The target was Atr26 from Acinetobacter: MIRNIWDRIFWKSGINVKGNHVSLKRGVIFQKQNLVIENYVHLGPNYYIHAGGGVYIGKGTIIGPKLKIWTVNHDYSSMDILPYNKNVKKGSVEIGEGCWIGLNVSICPNVKIGNGVIIAMSSVVTKDIPDFAIIGGNPAKVIKYRYENEDQYLVLKNSISQEKFYGKKYF

The starting binder was a nanobody, numbered sequentially along its chain: QVQLVESGGALVQPGGSLRLSCAASGFTGPIRYMRWYRQAPGKEREWVAGMFVRYDSTSYEDSVKGRFTISRDDARNTVYLQMNSLKPEDTAVYYCNVFSKNDYWGQGTQVTVSS

Modelled complex:
């Protein structure tokens, strides 16, 4: 009844949003205090994020619907108890600046995604991703880079440092 | 092995300042996310501040915003918590925390704010 109205009004409370030009849609976040969203970010609806290990979303990154991020794991190293023991392992997820993350992407614990990365829809990211890579698949692999030579790389790098972000202009 | 050592806790009067240190050693890779927590007597441990080290991106619990500042010294592998305008309700044991392959905590340092 009235409880749903309060949830709709206060669902953003406790999320560390850095700036006034962020397009943040509704989703589910566990341990919100450990999620930082920088300015000029769009986070599409229906995300499901466990931020207990720390989640960072860099300036100008645009993310489609149904993002999934998990930052915890279980310890399955024991042979005396299945499927895992009571120990919890955590690893932060860091998403760089100016990334484009497609619909329904999943990101595993302890992953650092560089700047200007493009992630194809429905990818599962299990390892660190270098700057300006275009990746896809499950597990996600580098398909190619956004640059073909050093000059193009430097243009991309300069665009990051000068904050030439879509969200800076339109959010 | 992995070690987090807090220091700098003391007895101070309201309105005073303290600087806490957390020295980290024994980690096999870069520390990505470091946090400060505190625990007052009879209360649950609460998050105070966090820092994403690579980006120098900091975040604070609402009641400490503007009064506390988290920072770091790469050369010393140390994270600091500068606490200004201290209030009696800031009285607690302060812990630093790193989550990596395991949940690592320091031993804590006592901060007491009293007349």
């Amino acid at each position: 009844m009235i409880r749903n109205i309060w949830d709709r009004i206060f669902w953003k409370s406790g999320i560390n949003v850095k700036g006034n030009h962020v397009s943040l849609k509704r989703g589910v976040i566990f341990q919100k205090q450990n999620l930082v969203i920088e300015n000029y970010v769009h986070l599409g609806p229906n995300y499901y994020i466990h931020a207990g290990g720390g989640v960072y979303i860099g300036k100008g990154t645009i993310i489609g619907p149904k993002l999934k991020i998990w930052t915890v794991n279980h310890d399955y190293s024991s042979m005396d108890i299945l499927p895992y023991n009571k120990n919890v392992k955590k690893g932060s997820v860091e998403i760089g600046e100016g990334c484009w993350i497609g619909l329904n992407v999943s990101i595993c614990p302890n992953v650092k995604i560089g700047n200007g990365v493009i992630i194809a829809m429905s990818s599962v990211v299990t390892k660190d991703i270098p700057d300006f890579a275009i990746i896809g698949g499950n597990p996600a692999k580098v398909i190619k880079y956004r640059y073909e030579n050093e000059d193009q790389y430097l243009v991309l790098k300069n665009s990051i440092s000068q904050e030439k972000f879509y969200g800076k202009k339109y959010f | 092995q992995v070690q987090l050592v807090e220091s700098g806790g003391a007895l101070v009067q309201p309105g005073g300042s303290l600087r806490l240190s957390c020295a980290a050693s024994g980690f096999t890779g870069p520390i990505r996310y470091m946090r400060w927590y505190r625990q007052a007597p009879g209360k649950e441990r609460e998050w105070v501040a966090g820092m994403f080290v690579r980006y120098d991106s900091t975040s604070y619990e609402d009641s400490v915003k503007g009064r506390f500042t988290i920072s770091r010294d790469d050369a010393r592998n140390t994270v600091y918590l500068q606490m200004n305008s201290l209030k009696p309700e800031d009285t607690a044991v302060y812990y630093c925390n790193v989550f990596s392959k395991n949940d690592y905590w320091g031993q804590g340092t006592q901060v007491t704010v009293s007349s």

All structures and binding effects described here came from computational prediction, and none was measured.

## Mutant 1

Combining R32->Q, F52->R and K101->Q made the modelled interaction much weaker than in the starting design. In CDR1, binder R32 had touched target E94, hydrogen-bonded to N110 and formed a salt bridge with D128. In CDR2, binder F52 had covered target V36, G54, V55 and Y56, while binder K101 in CDR3 only grazed target K89. The mutant could not be placed reliably. Putting a charge on the largely nonpolar patch under F52 was a plausible cause, though not an isolated one.

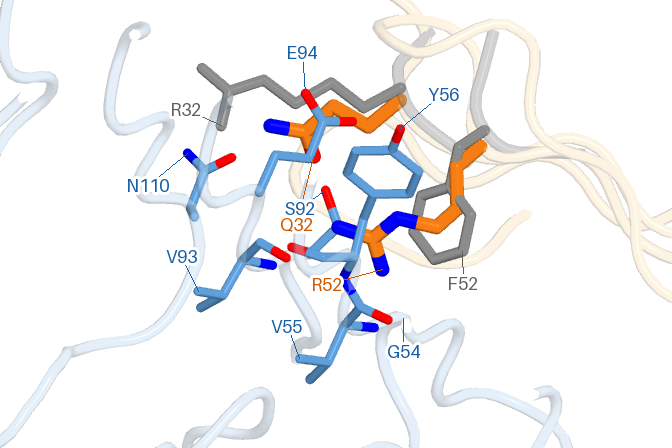
F52->R and R32->Q overlaid on the earlier pose near target G54, Y56, E94 and N110, with old side chains gray, new ones orange and target residues blue. Only one of the repeated predictions is pictured each time, with dashes for its possible hydrogen bonds; only those that persist from model to model count as bonds in the text.

## Mutant 2

The modelled interaction weakened with R32->D and N102->D. Aspartate reversed the charge of binder position 32, near acidic target E94 and D128, while binder N102 in CDR3 had scarcely reached target K89. Repulsion might have contributed, but no dependable pose emerged to show it. The starting design remained the current lead.

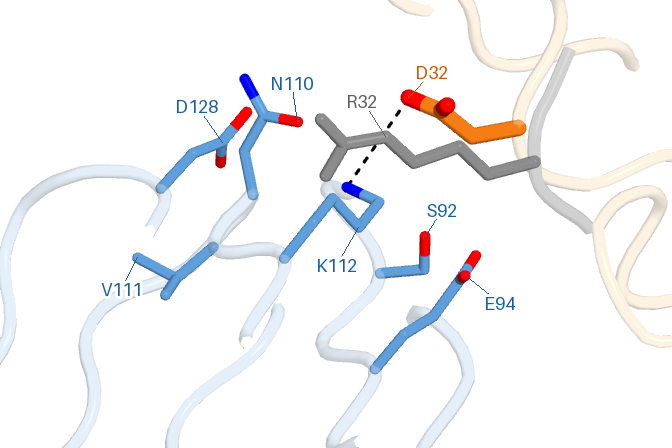
R32->D near target E94, N110, K112 and D128.

## Mutant 3

R35->I with F52->D also gave a weaker modelled interaction and was discarded. Binder R35, in CDR1, had hydrogen-bonded to target N34 and the backbone of G52, which isoleucine's side chain cannot do. Aspartate replaced the binder's F52 ring with a small charged group beside target V36 and Y56. Either loss could have mattered, and the mutant's placement was uncertain.

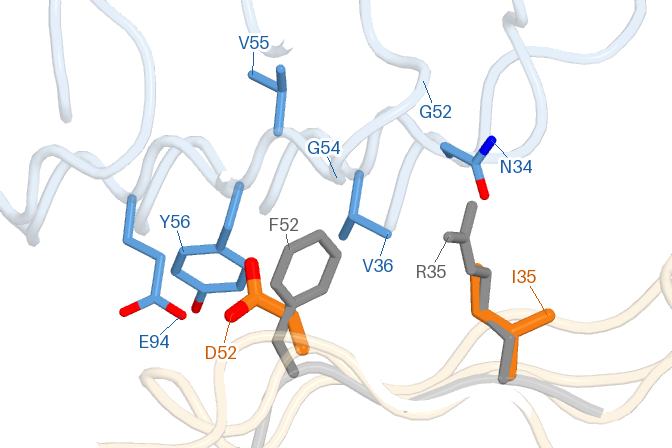
F52->D and R35->I overlaid on the earlier pose near target N34, V36, G52 and Y56.

## Mutant 4

With R35->L, R54->W and F99->Y, the modelled interaction became far weaker, so the current lead stood. Leucine again removed the hydrogen-bonding group of binder R35. Binder R54 in CDR2 had lain against target K112 despite their like charges, and binder F99 in CDR3 against target G52, G53 and K90. Added bulk at either site might have crowded the interface, but there was no trustworthy pose to check.

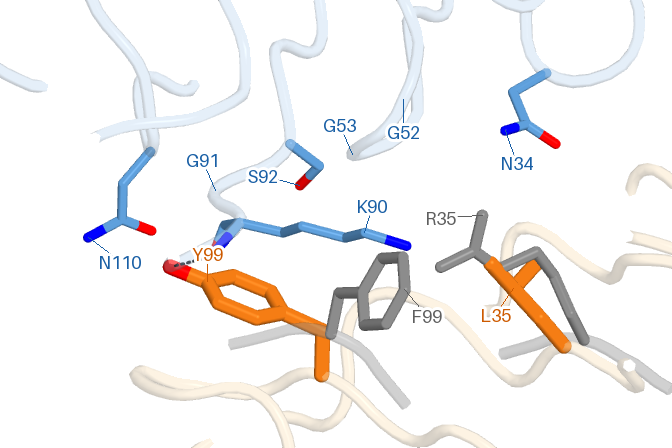
F99->Y and R35->L near target N34, G52, G53 and K90.

## Mutant 5

A large weakening of the modelled interaction followed Y33->F, F99->V and S100->D, and none was kept. Binder Y33 in CDR1 had hydrogen-bonded to target N34 and packed against N34, G53 and G54. Phenylalanine preserved its ring but lacked the hydroxyl. Valine shrank binder position 99, and aspartate added a charge where binder S100 had brushed target K90. The complex was too uncertain to separate these effects.

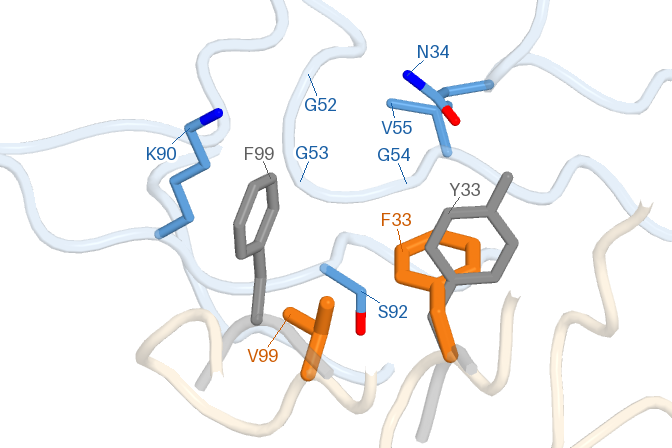
Y33->F and F99->V overlaid on the earlier pose near target N34, G53, G54 and K90.

## Mutant 6

Y33->G alone made the modelled interaction much weaker, left no reliable pose and was rejected. Glycine removed the whole side chain that had met target N34, G53 and G54. Target glycines leave backbone exposed for a flat ring to lie on, so the binder's tyrosine probably supplied both close packing and a polar anchor. Extra flexibility in CDR1 may have added to the loss.

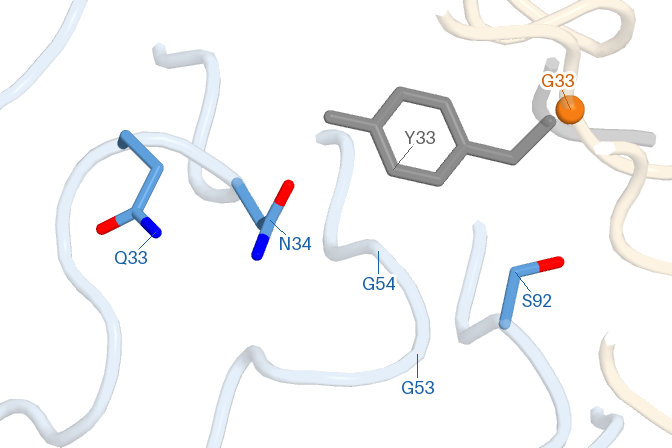
Y33->G overlaid on the earlier pose near target N34, G53 and G54.

## Mutant 7

M34->V together with N102->D made the modelled interaction much stronger, and this mutant became the current lead. Neither new side chain held a steady contact with the target, so direct contacts did not explain the gain.

The interface shifted around them. Binder R32 exchanged its salt bridge with target D128 for one with E94, binder F99 gained packing on target G91 and S92, and binder R54 stopped packing on target K112. Position 34 usually points into a nanobody's core, so valine may have adjusted how the loops sat, but neither mutation was tested alone.

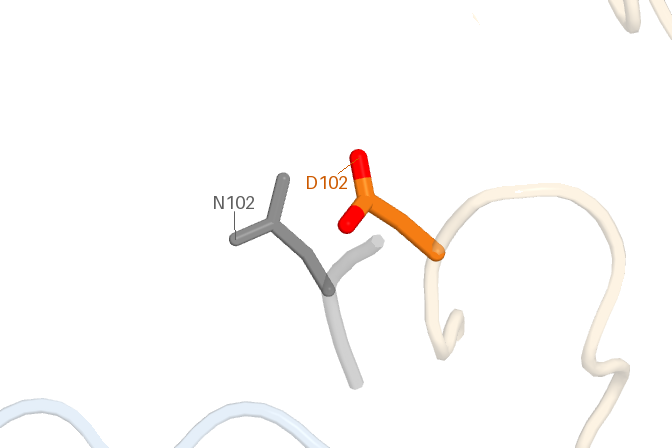
N102->D with the two binders superimposed and no target residue close enough to be drawn.

## Mutant 8

Against this new lead, R32->I and S57->A sharply weakened the modelled interaction and were dropped. Binder R32 had bonded to target E94 and N110. Binder S57, in CDR2, had hydrogen-bonded to target E38 and rested on Y56. Both replacements were nonpolar, so the loss of polar contacts was a reasonable explanation, although the mutant had no well-defined position on the target.

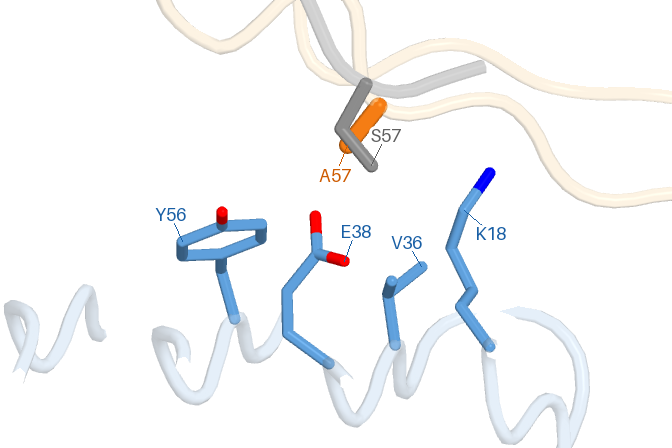
S57->A near target K18, V36, E38 and Y56.

## Mutant 9

The single mutation F52->L left the modelled interaction far weaker than in the current lead, which was retained. The binder's phenylalanine had spanned target V36, G54, V55, Y56 and E94, whereas the leucine version could not be positioned with confidence. Because leucine is also hydrophobic, this patch appeared to need the breadth and flatness of a ring.

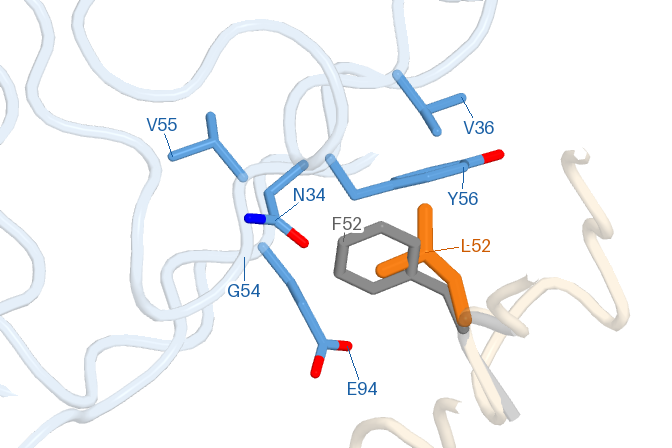
F52->L overlaid on the earlier pose near target V36, G54, V55 and Y56.

## Mutant 10

R35->Q greatly weakened the modelled interaction and was not carried forward. The binder's arginine had hydrogen-bonded to the backbone of target G52, despite lying near positively charged K90. The shorter glutamine only skimmed target N34 and G52. Binder R32 also swung from target E94 back to D128, and binder F99 lost target S92 and N110. Arginine's reach to the backbone seemed to outweigh the nearby like charge.

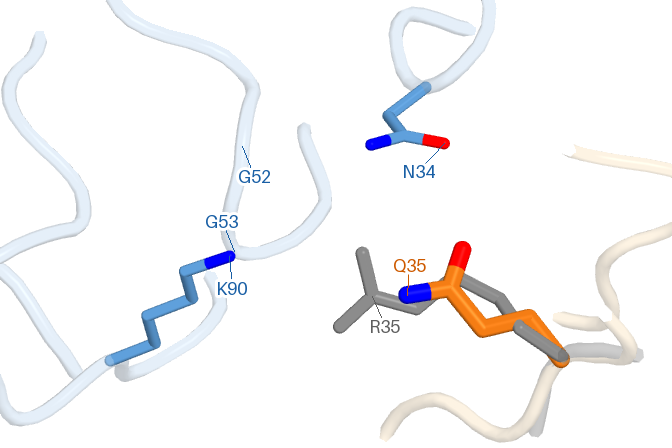
R35->Q near target N34, G52, G53 and K90.

## Mutant 11

The pair R32->Y and Y55->L produced a much weaker modelled interaction, leaving the current lead in place. Tyrosine could not reproduce the salt bridge from binder R32 to target E94. In CDR2, leucine removed the binder ring that had packed on target Y56. With no credible pose, neither mutation could be singled out.

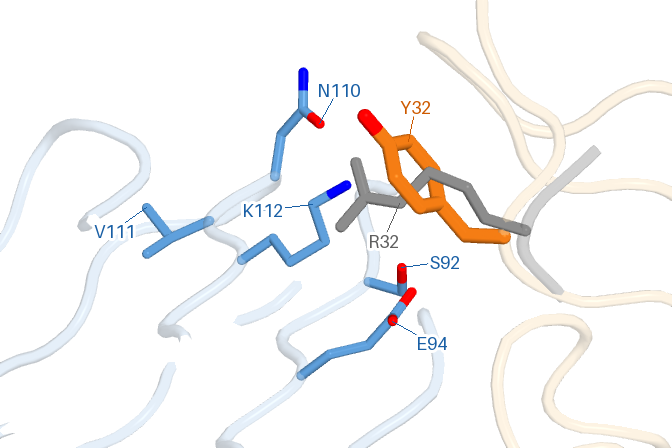
R32->Y overlaid on the earlier pose near target E94, N110 and K112.

## Mutant 12

When R35->Q was combined with Y55->K and S57->R, the modelled interaction was again far weaker, and the mutant was set aside. Binder Y55 and S57 had both touched target Y56, with the serine also bonding to target E38. Long cationic side chains might have suited nearby target E38 and E94, but no convincing pose formed. Since R35->Q had been damaging alone, little could be learned about the other mutations.

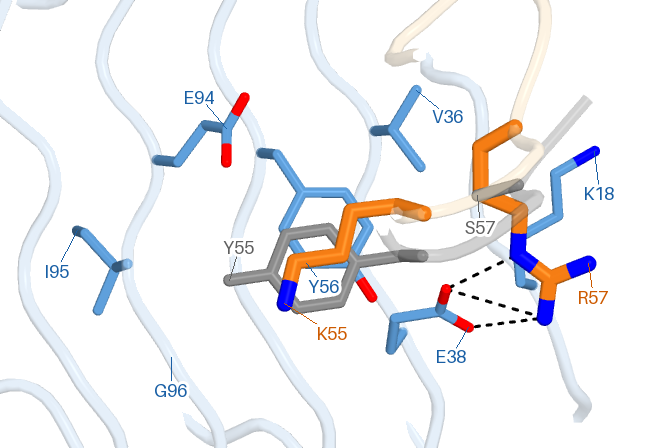
S57->R and Y55->K near target E38, Y56 and E94.

## Mutant 13

F52->L plus T58->W weakened the modelled interaction substantially, and both were discarded. Binder T58 in CDR2 had hydrogen-bonded to target K18 through its backbone, which tryptophan could in principle also do. The mutant's placement was unresolved, but losing the binder's F52 ring had already been enough to cause that.

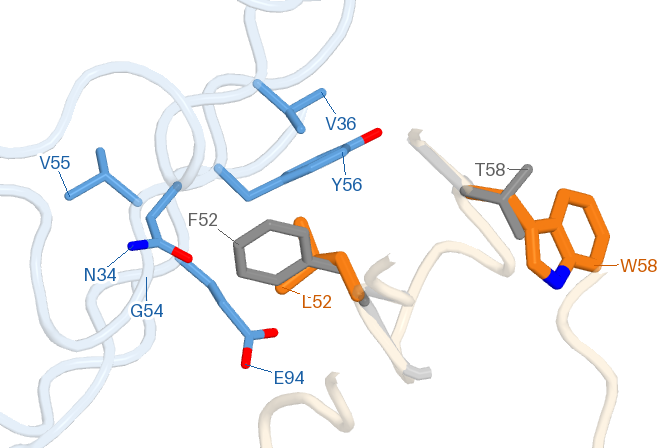
F52->L and T58->W overlaid on the earlier pose near target V36, G54, V55 and Y56.

## Mutant 14

With F99->I, the modelled interaction grew stronger, giving a new current lead. The binder's phenylalanine had packed on target K90, G91, S92 and N110, whereas isoleucine sat on G53, G91 and S92. Its compact, branched shape may have fitted this glycine-rich surface better. Elsewhere, binder K101 gained a backbone hydrogen bond to target N110, binder R54 regained packing on target K112, and binder R32 moved from target E94 to D128.

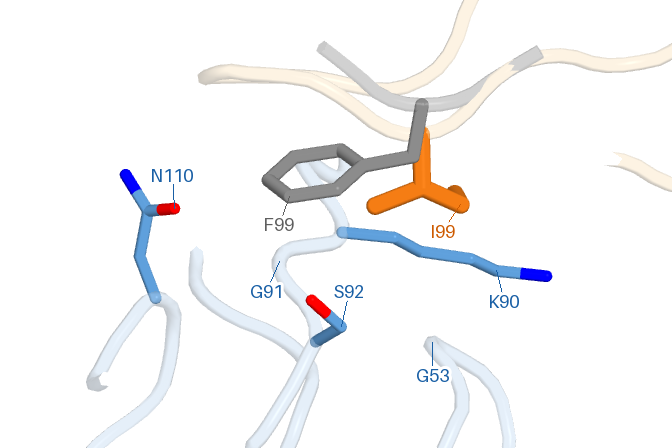
F99->I near target G53, K90, G91 and S92.

## Mutant 15

Introducing R32->M and Y33->M made the modelled interaction much weaker, so the current lead was unchanged. Binder M32 packed on target K112 but lacked the salt bridge to D128. Binder M33 barely reached target N34, G53 and G54, where tyrosine had packed and hydrogen-bonded. The binder's framework residue W47 also lost a hydrogen bond to target N34. The result was consistent with a need for tyrosine at binder position 33, though both mutations could have contributed.

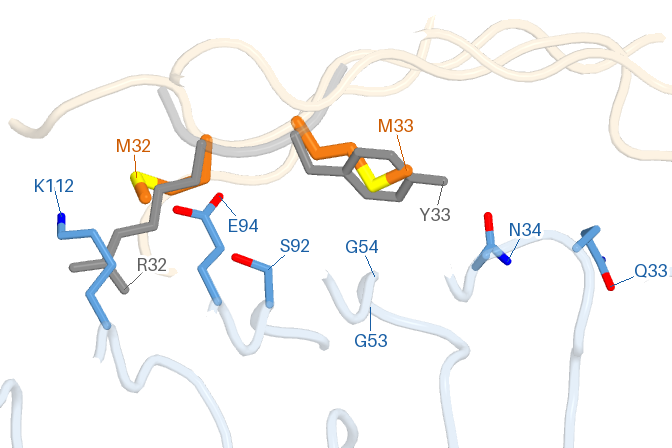
Y33->M and R32->M near target N34, G53, G54 and K112.

## Mutant 16

G29->F, R32->D and D103->E together strengthened the modelled interaction, and all were kept. Binder position 32 traded its salt bridge with target D128 for one with K112, although the aspartate lay near like-charged target E94. In CDR3, binder D103 had only packed on target K90, and the longer glutamate added a salt bridge. Binder position 29, in CDR1, made no steady contact before or after.

The like-charge pairing of binder R54 with target K112 disappeared, as did the backbone bond from binder K101 to target N110. Better pairing with the target's lysines probably helped, but no mutation was isolated. R32->D had also appeared in the weaker mutant 2, so its value may have depended on the surrounding sequence.

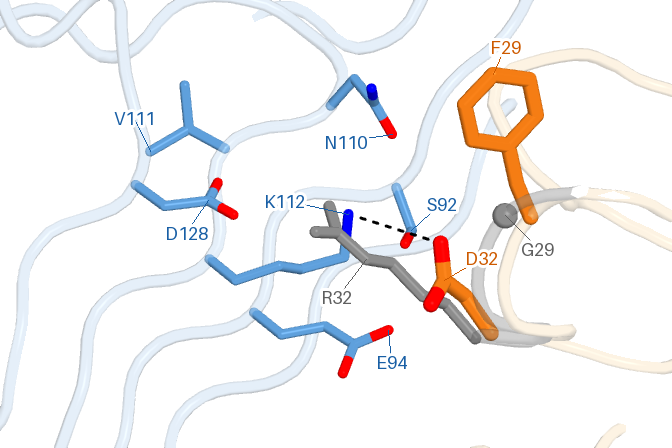
R32->D and G29->F, with target E94, N110, K112 and D128 drawn.

## What the predictions favored

Mutant 16 was the best design overall, with a confidently predicted interface and a much stronger modelled interaction than the start. It carried G29->F, R32->D, M34->V, F99->I, N102->D and D103->E.

Its sequence was: QVQLVESGGALVQPGGSLRLSCAASGFTFPIDYVRWYRQAPGKEREWVAGMFVRYDSTSYEDSVKGRFTISRDDARNTVYLQMNSLKPEDTAVYYCNVISKDEYWGQGTQVTVSS

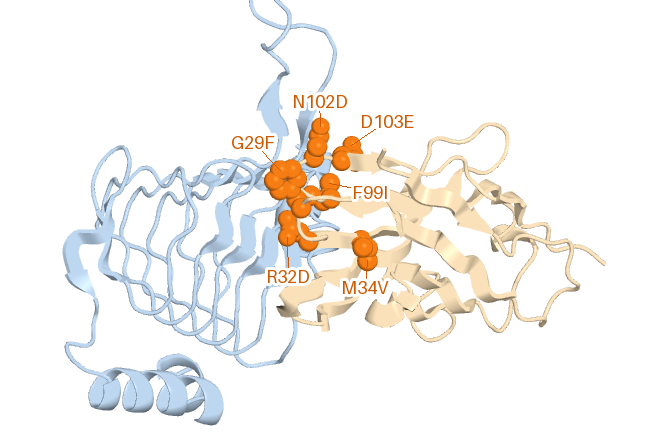
The final complex, with the target pale blue, the binder pale orange and side chains that differ from the start as orange spheres.

The predictions favored keeping binder Y33, R35 and F52 at the heart of the interface. Position 33 suited a hydrogen-bonding ring against target N34, G53 and G54. Position 35 suited a long donor reaching the backbone of target G52, and position 52 a broad aromatic over target V36 and Y56. At binder position 99, isoleucine was preferred to phenylalanine.

Around this center, the favored design paired binder D32 with target K112, binder E103 with target K90, and binder R54 with target E94, while binder D102 bonded to the backbone of target K90. It also retained binder W47 against target Q33 and N34, and binder Y55 and S57 against target Y56, with the serine bonding to target E38. The individual value of these contacts was less certain.

Above all, the predictions argued against removing the rings at binder positions 33 and 52 or shortening R35, even through substitutions as mild as leucine for phenylalanine or glutamine for arginine.